Substitutions in a minibinder against a RelE/ParE family toxin

The binder covered a mostly helical surface, along with the edge of a strand, on a type II toxin-antitoxin system RelE/ParE family toxin from Bacteroidota. All structures and binding effects described here were computed, and none was measured.

Target sequence: MKYRNIYDPVALVEYKEAVEWYKDRSIVAAENLVKEVAEMIATICKDPFRFRNVYNVFRETALKRYPYTIVYFVDEKKKKVIITSVFHNKRDPDKKYRKH

Starting binder, 88 residues: DEDLSEEEKKKLFKKREKEVMKVAIKKLKKKGINPSKKEKKELRRLVRIVLYMMLTGPQLNGVEFDIYGEATEEKLEKLADIVLEFMK

This is the structural model for those sequences.
Amino acid sequence: MKYRNIYDPVALVEYKEAVEWYKDRSIVAAENLVKEVAEMIATICKDPFRFRNVYNVFRETALKRYPYTIVYFVDEKKKKVIITSVFHNKRDPDKKYRKH
Amino acid sequence: DEDLSEEEKKKLFKKREKEVMKVAIKKLKKKGINPSKKEKKELRRLVRIVLYMMLTGPQLNGVEFDIYGEATEEKLEKLADIVLEFMK
Repeated sequence: MKYRNIYDPVALVEYKEAVEWYKDRSIVAAENLVKEVAEMIATICKDPFRFRNVYNVFRETALKRYPYTIVYFVDEKKKKVIITSVFHNKRDPDKKYRKH
Repeated sequence: DEDLSEEEKKKLFKKREKEVMKVAIKKLKKKGINPSKKEKKELRRLVRIVLYMMLTGPQLNGVEFDIYGEATEEKLEKLADIVLEFMK
């Protein structure tokens, strides 16, 4: 049985900002970014515990071609994957593990 | 739907891309803009970008859309508006 994902508001803003950054530089790169994100989230939703638990309830997996990490936690009771950040790898790591 | 094959999902995605593209072009022509072949290619990429973002279910400007579900004319119009705003 497949989990469904939800974006926290911060993660949605981060995702939109990443897409805009690449769109302004290379529309092809922006398309490849959103495709890789969609594929990664589909992978997470099929097997939410596949990627390592790195801090508290948070799990993460890095994108292959982009300097971003998908940070999430799992709500097993509701069968939800909560995307808490689309985190640029060079940002302050203290900002990575927050719920909103 | 969770029962859709990967091939069926791919076909539906392509169908939605064409549907949103048609609406977006119609809106541009109403504004007196007749996009070139190059501009249509870029617009199609923006449509795909928006559709890929919608696949994982985020609200974009208050719009929710199930790519694999029913595509009402109202929903397609709203998606086209998002795409055209994103083009700016």

The binder's second helix lay along this surface, assisted by the following loop and the third helix. Each round made three substitutions in the running best, initially the starting binder, so no outcome isolated a single change.

Round 1. The binder's substitutions were L to Q at position 46, I to F at 49 and F to Y at 86. L46 had touched target K23 and I27; I49, target I27, A30, E31 and V34; and F86, target V19, E20 and K23. The changes were predicted to weaken binding greatly. Q46 and Y86 hardly reached the target, F49 extended toward V19 and K23, and the binder shifted, losing T56's hold on target Y7. The larger ring may have displaced the helix.

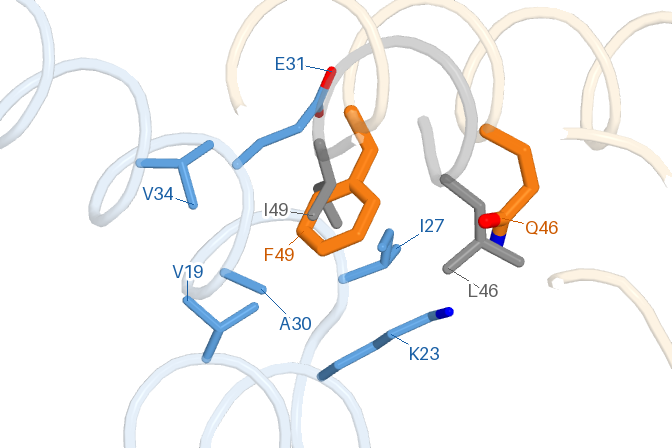
I to F at 49 and L to Q at 46 near target K23, I27 and V34, with old side chains gray, new ones orange and target residues blue. Each close-up shows one of several predicted models, with close polar atoms joined by dashes; some don't hold up in repeat predictions, and the text doesn't count them.

Round 2. Binder helix 2 took I to W at position 49, M to F at 53 and T to Y at 56. I49 had lain against the target's helix, M53 against Y15, K16, V19 and V34, and T56 against Y7, A38 and I41, with hydrogen bonds to N5 and Y7. As modelled, the variant may well bind far less tightly than the running best. No reliable placement emerged. Three bulky rings plausibly overfilled this closely packed face.

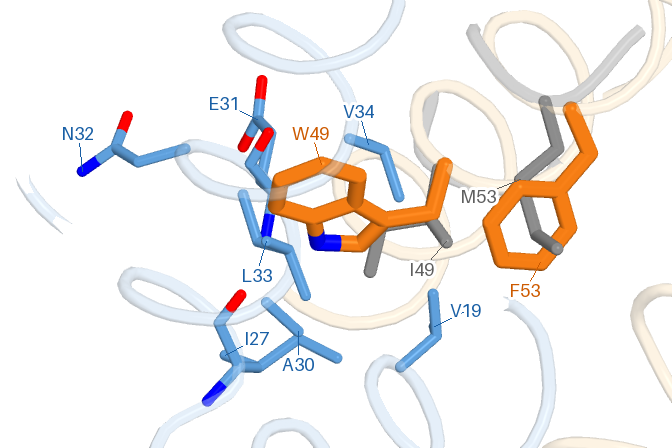
I to W at 49 and M to F at 53, laid onto the earlier pose near target V19, I27 and V34.

Round 3. The binder received R to E at position 45, R to V at 48 and P to K at 58. Both arginines had formed salt bridges with target E31, while P58, in the loop, had no stable contact. With the running best as the baseline, predicted affinity fell sharply. Both bridges vanished, E45 put a negative charge beside E31, and K58 found no partner. Trading attraction for repulsion was the likely cost.

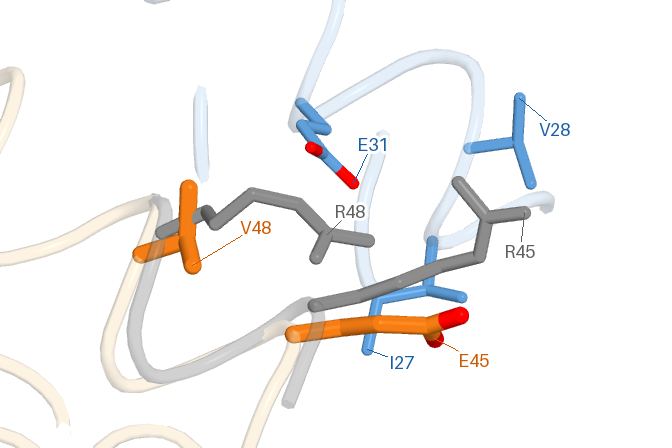
R to E at 45 and R to V at 48 beside target I27, V28 and E31.

Round 4. The substitutions were L to E at position 46, L to Y at 60 and F to Y at 86. Binder L46 and F86 had flanked target K23, and L60 had rested on target K16. These were expected to render the binder less potent. E46 formed a salt bridge with K23 and Y60 stayed on K16, but Y86 kept only its backbone hydrogen bond to K23. The new charge pair apparently did not repay the lost packing.

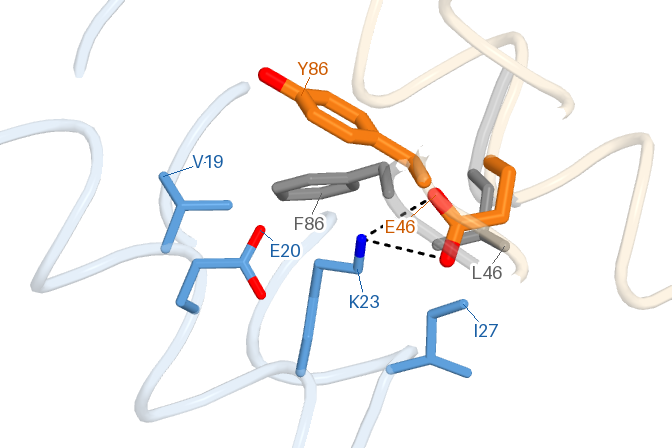
F to Y at 86 and L to E at 46 near target V19, E20, K23 and I27.

Round 5. The binder took E to R at position 6, R to S at 45 and F to W at 86. E6 had no lasting contact, R45 had touched target I27, V28 and E31, and F86 had covered target V19, E20 and K23. Computed binding weakened. R6 stayed unengaged, W86 retained V19 and K23, and S45 kept only I27. Serine was probably too short to reach E31.

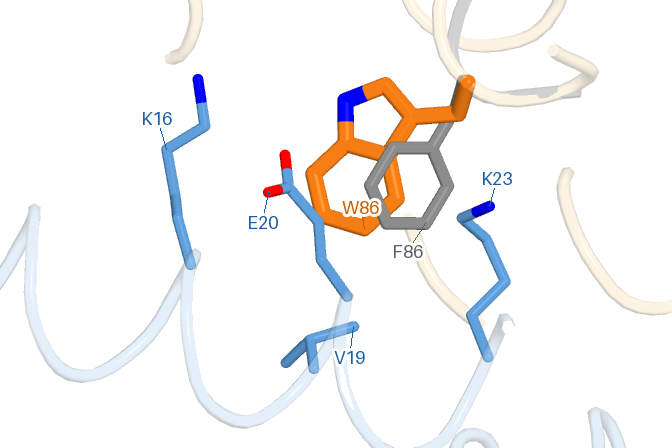
F to W at 86 beside target K16, V19, E20 and K23.

Round 6. The substitutions were R to K at position 45, I to V at 49 and P to I at 58. Binder R45 had paired with target E31, I49 had spanned target I27 to V34, and P58 had been free. The prediction was that this variant may well bind much less tightly. K45 missed E31, V49 lost I27, and I58 gained target Y7, L12 and Y15. Positive charge alone seemed insufficient at 45, where geometry may also have mattered.

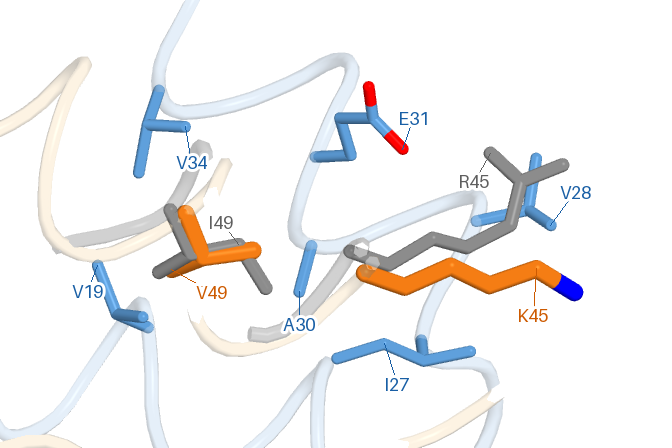
I to V at 49 and R to K at 45 near target I27, V28, E31 and V34.

Round 7. The binder received I to V at position 49, T to N at 56 and N to L at 61. I49 had reached target I27, T56 had hydrogen-bonded to target N5 and Y7, and N61 had grazed target K16. Against the running best, modelled affinity dropped. N56 added hydrogen bonds to Y15 and the A38 backbone, but V49 again lost I27, L61 was unengaged, and binder M53 left Y15 and K16. The polar gains may have come at the expense of packing.

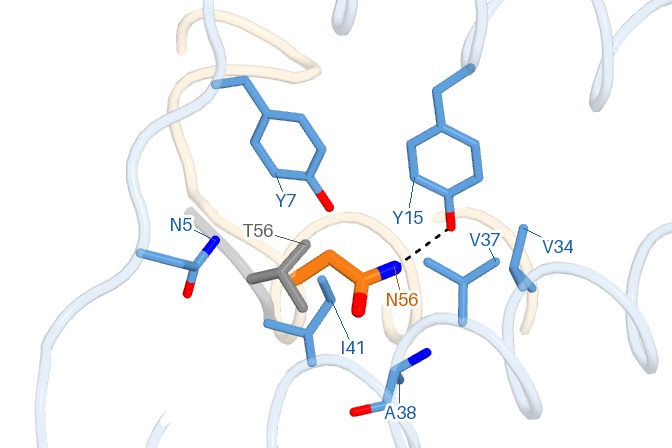
T to N at 56 among target N5, Y7, Y15 and A38.

Round 8. The substitutions were E to D at position 2, L to Q at 46 and P to T at 58. Binder E2 had brushed target K2, L46 had leaned on target K23 and I27, and P58 had lacked a partner. The set was predicted to make the binder less potent. D2 changed little and T58 reached target L12, but Q46 lost K23 and binder F86 lost V19 and E20. Polar glutamine probably covered the nonpolar stem of K23 less well than leucine.

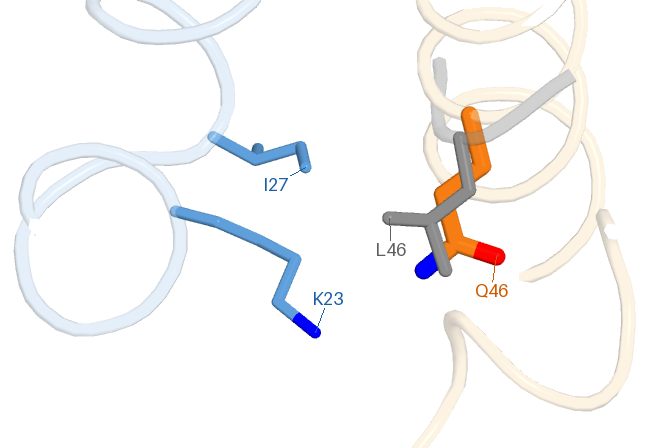
L to Q at 46 beside target K23 and I27.

Round 9. The binder took R to H at position 45, T to G at 56 and P to A at 58. R45 had bridged to target E31, T56 had sat among target N5, Y7, A38 and I41, and P58 had made no regular contact. The changes strengthened predicted binding, and all three entered the running best. H45 hydrogen-bonded to E31 and still touched I27, G56 kept the backbone bond to N5, and A58 met Y7. Binder Y52 gained target E31, and the proximity of binder K9 to the like-charged target K2 ended. Small residues may have let the helix end settle against the strand, though some packing was lost.

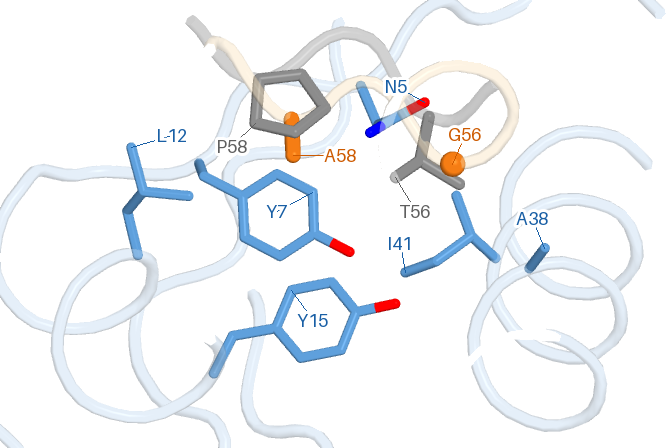
T to G at 56 and P to A at 58 near target N5, Y7, L12 and Y15.

Round 10. The substitutions were D to S at position 1, M to P at 54 and D to N at 66, none at a site that consistently touched the target. In the model, the variant may well bind less tightly than the new running best. The replacements made no stable contacts either, and binder G56 even gained a backbone bond to target Y7, so contacts did not explain the result. Proline, lacking a backbone NH, may have strained helix 2.

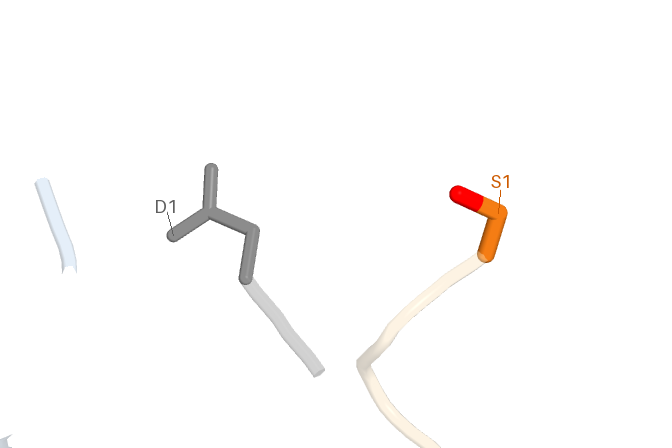
D to S at position 1, with the old binder laid onto the new pose and no target residue close enough to draw.

Round 11. The binder received R to I at position 48, Q to Y at 59 and F to E at 86. R48 had paired with target E31, Q59 had skimmed target L12 and K16, and F86 had rested on target E20 and K23. Relative to the running best, computed affinity declined. I48 touched E31 without a salt bridge, Y59 remained marginal, and E86 paired with K23 but sat near the like-charged E20. Both the missing bridge and that repulsion could have contributed.

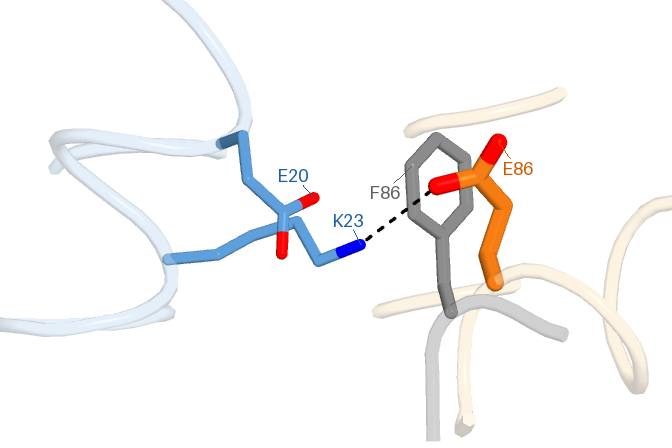
F to E at 86 beside target E20 and K23.

Round 12. The substitutions were E to Q at position 2, H to N at 45 and L to V at 46. Binder E2 had been free, H45 had hydrogen-bonded to target E31, and L46 had covered target K23 and I27. They were expected to leave the binder less potent. Q2 stayed free, N45 lost the hydrogen bond, and V46 scarcely met either partner. Both shorter side chains seemed to lack the necessary reach.

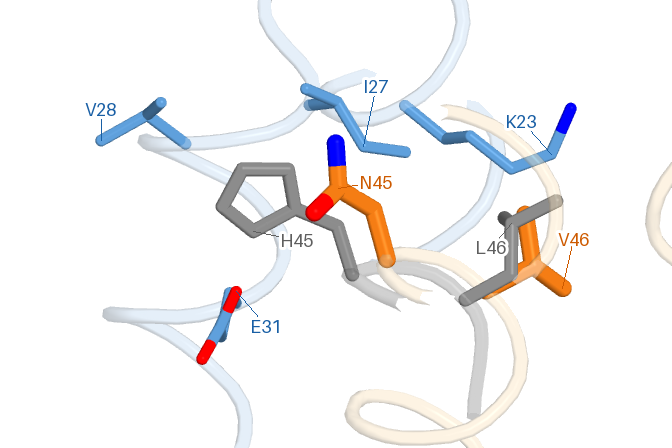
H to N at 45 and L to V at 46 near target K23, I27, V28 and E31.

Round 13. The binder took L to I at position 4, Y to K at 52 and A to S at 71. Only Y52 had engaged the target, lying across E31, V34 and K35. Predicted binding weakened greatly. K52 formed a salt bridge with E31 but gave up the ring's packing, and binder I49 also lost V34. With I4 and S71 out of contact, uncovering this patch was the likeliest cause.

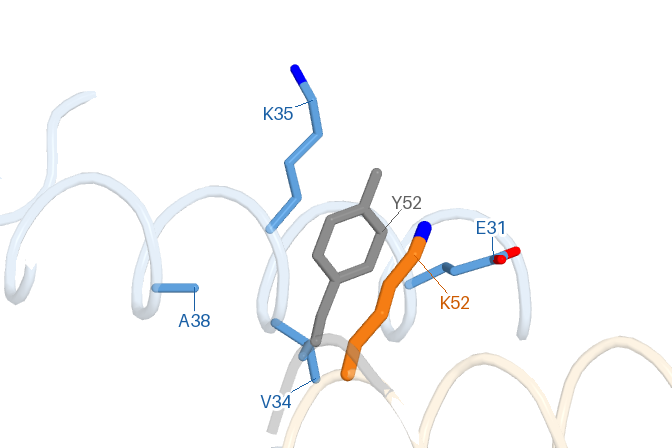
Y to K at 52 beside target E31, V34, K35 and A38.

Round 14. The substitutions were I to F at position 49, M to E at 53 and L to T at 60. Binder I49 had touched target A30, E31 and V34; M53, target Y15, V19 and V34; and L60, faintly, target L12 and K16. By the prediction, this variant may well bind less tightly. F49 added V19, E53 hydrogen-bonded to Y15 but lost V19, T60 disengaged, and binder L46 lost K23. A carboxylate probably suited this hydrophobic patch poorly.

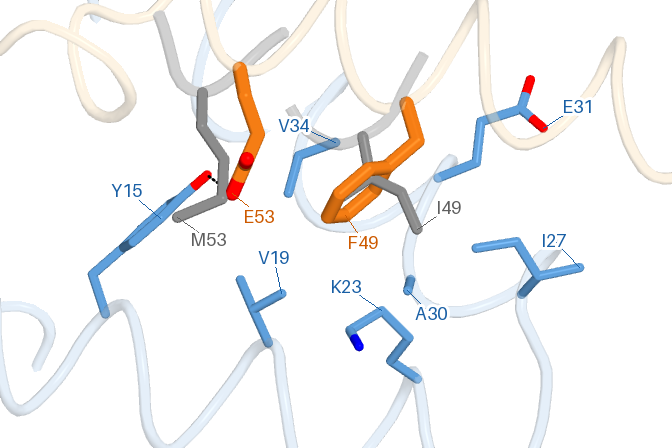
I to F at 49 and M to E at 53 near target Y15, V19, A30 and V34.

Round 15. The binder received D to W at position 1, Y to F at 52 and Q to L at 59. D1 had no partner, Y52 had covered target E31, V34 and K35, and Q59 had grazed target L12 and K16. Compared with the running best, modelled affinity was lower. F52 kept the same partners, W1 found none, and L59 only brushed L12. These similar contacts left the decline unexplained.

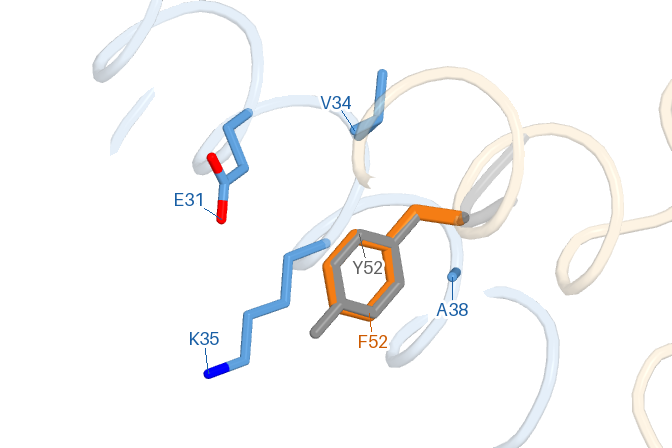
Y to F at 52 beside target E31, V34, K35 and A38.

Round 16. The substitutions were E to Q at position 19, I to V at 67 and F to M at 86. Binder E19 and I67 had no stable target contact, while F86 had touched target E20 and K23. The set was predicted to render the binder more potent, and all three were carried forward. M86 left E20 but kept the packing and backbone bond to K23, while Q19 and V67 stayed out of contact. Flexible methionine may have fitted the lysine better, though the contacts showed no clear gain.

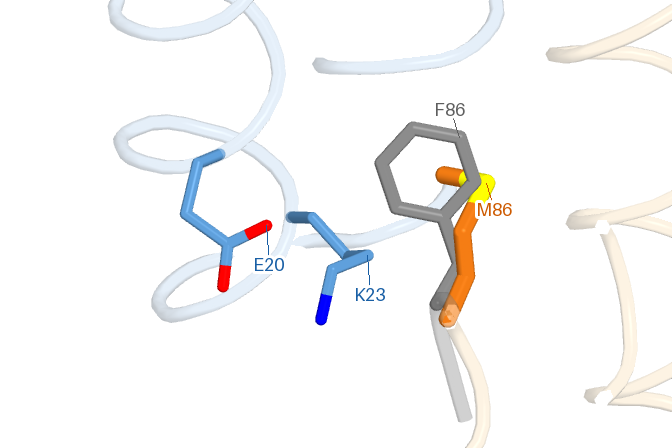
F to M at 86 beside target E20 and K23.

Round 17. The binder took L to Y at position 55, G to H at 56 and A to L at 58. L55 had grazed target A38, G56 had made backbone hydrogen bonds to target N5 and Y7, and A58 had lightly touched target Y7, L12 and Y15. Computed binding weakened. Y55 met A38, H56 met A42, and L58 met Y7 and L12, but the backbone bonds disappeared. Added bulk probably held the binder off the strand.

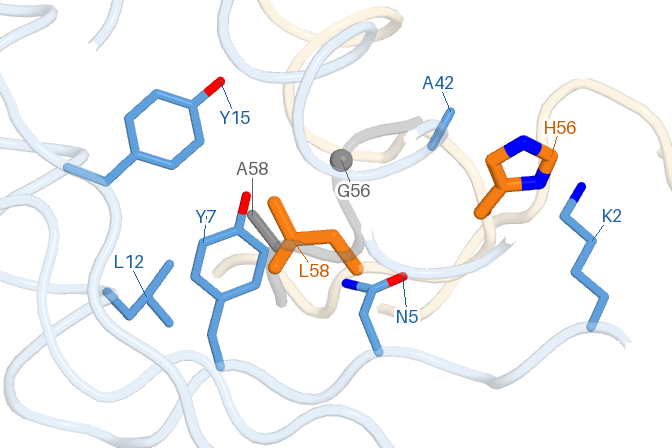
G to H at 56 and A to L at 58 near target N5, Y7, L12 and A42, with the old binder laid onto the new pose.

The best design overall came from round 16 and carried Q19, H45, G56, A58, V67 and M86. It was predicted to bind far better than the starting binder, with a confidently modelled interface.

Final binder: DEDLSEEEKKKLFKKREKQVMKVAIKKLKKKGINPSKKEKKELRHLVRIVLYMMLGGAQLNGVEFDVYGEATEEKLEKLADIVLEMMK

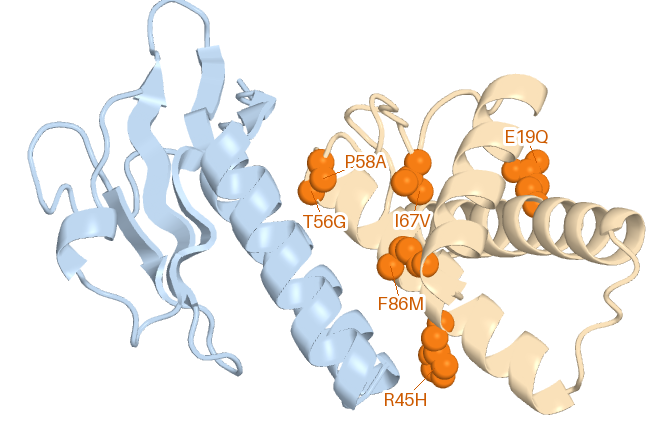
The whole final complex, with the target pale blue, the binder pale orange and side chains that differ from the start as orange spheres.

For this target, the predictions favored a hydrophobic core of binder L46, I49 and M53 over target Y15, V19, K23, I27, A30 and V34, with the ring of Y52 across E31, V34 and K35. Target E31 was best served by a hydrogen bond from binder H45 and a salt bridge from R48. At the end of helix 2, small G56 and A58 were favored, with the glycine backbone bonding to target N5 and Y7. Uncharged, flexible M86 suited target K23.

The predictions disfavored large rings at binder positions 49, 53 and 56, shorter side chains at 46 and 49, acidic residues near target E20 or E31, and proline within helix 2. Designs that exchanged packing for a new salt bridge at 46, 52 or 86 also fared worse. Since the substitutions always came in groups, each of these preferences remained an inference.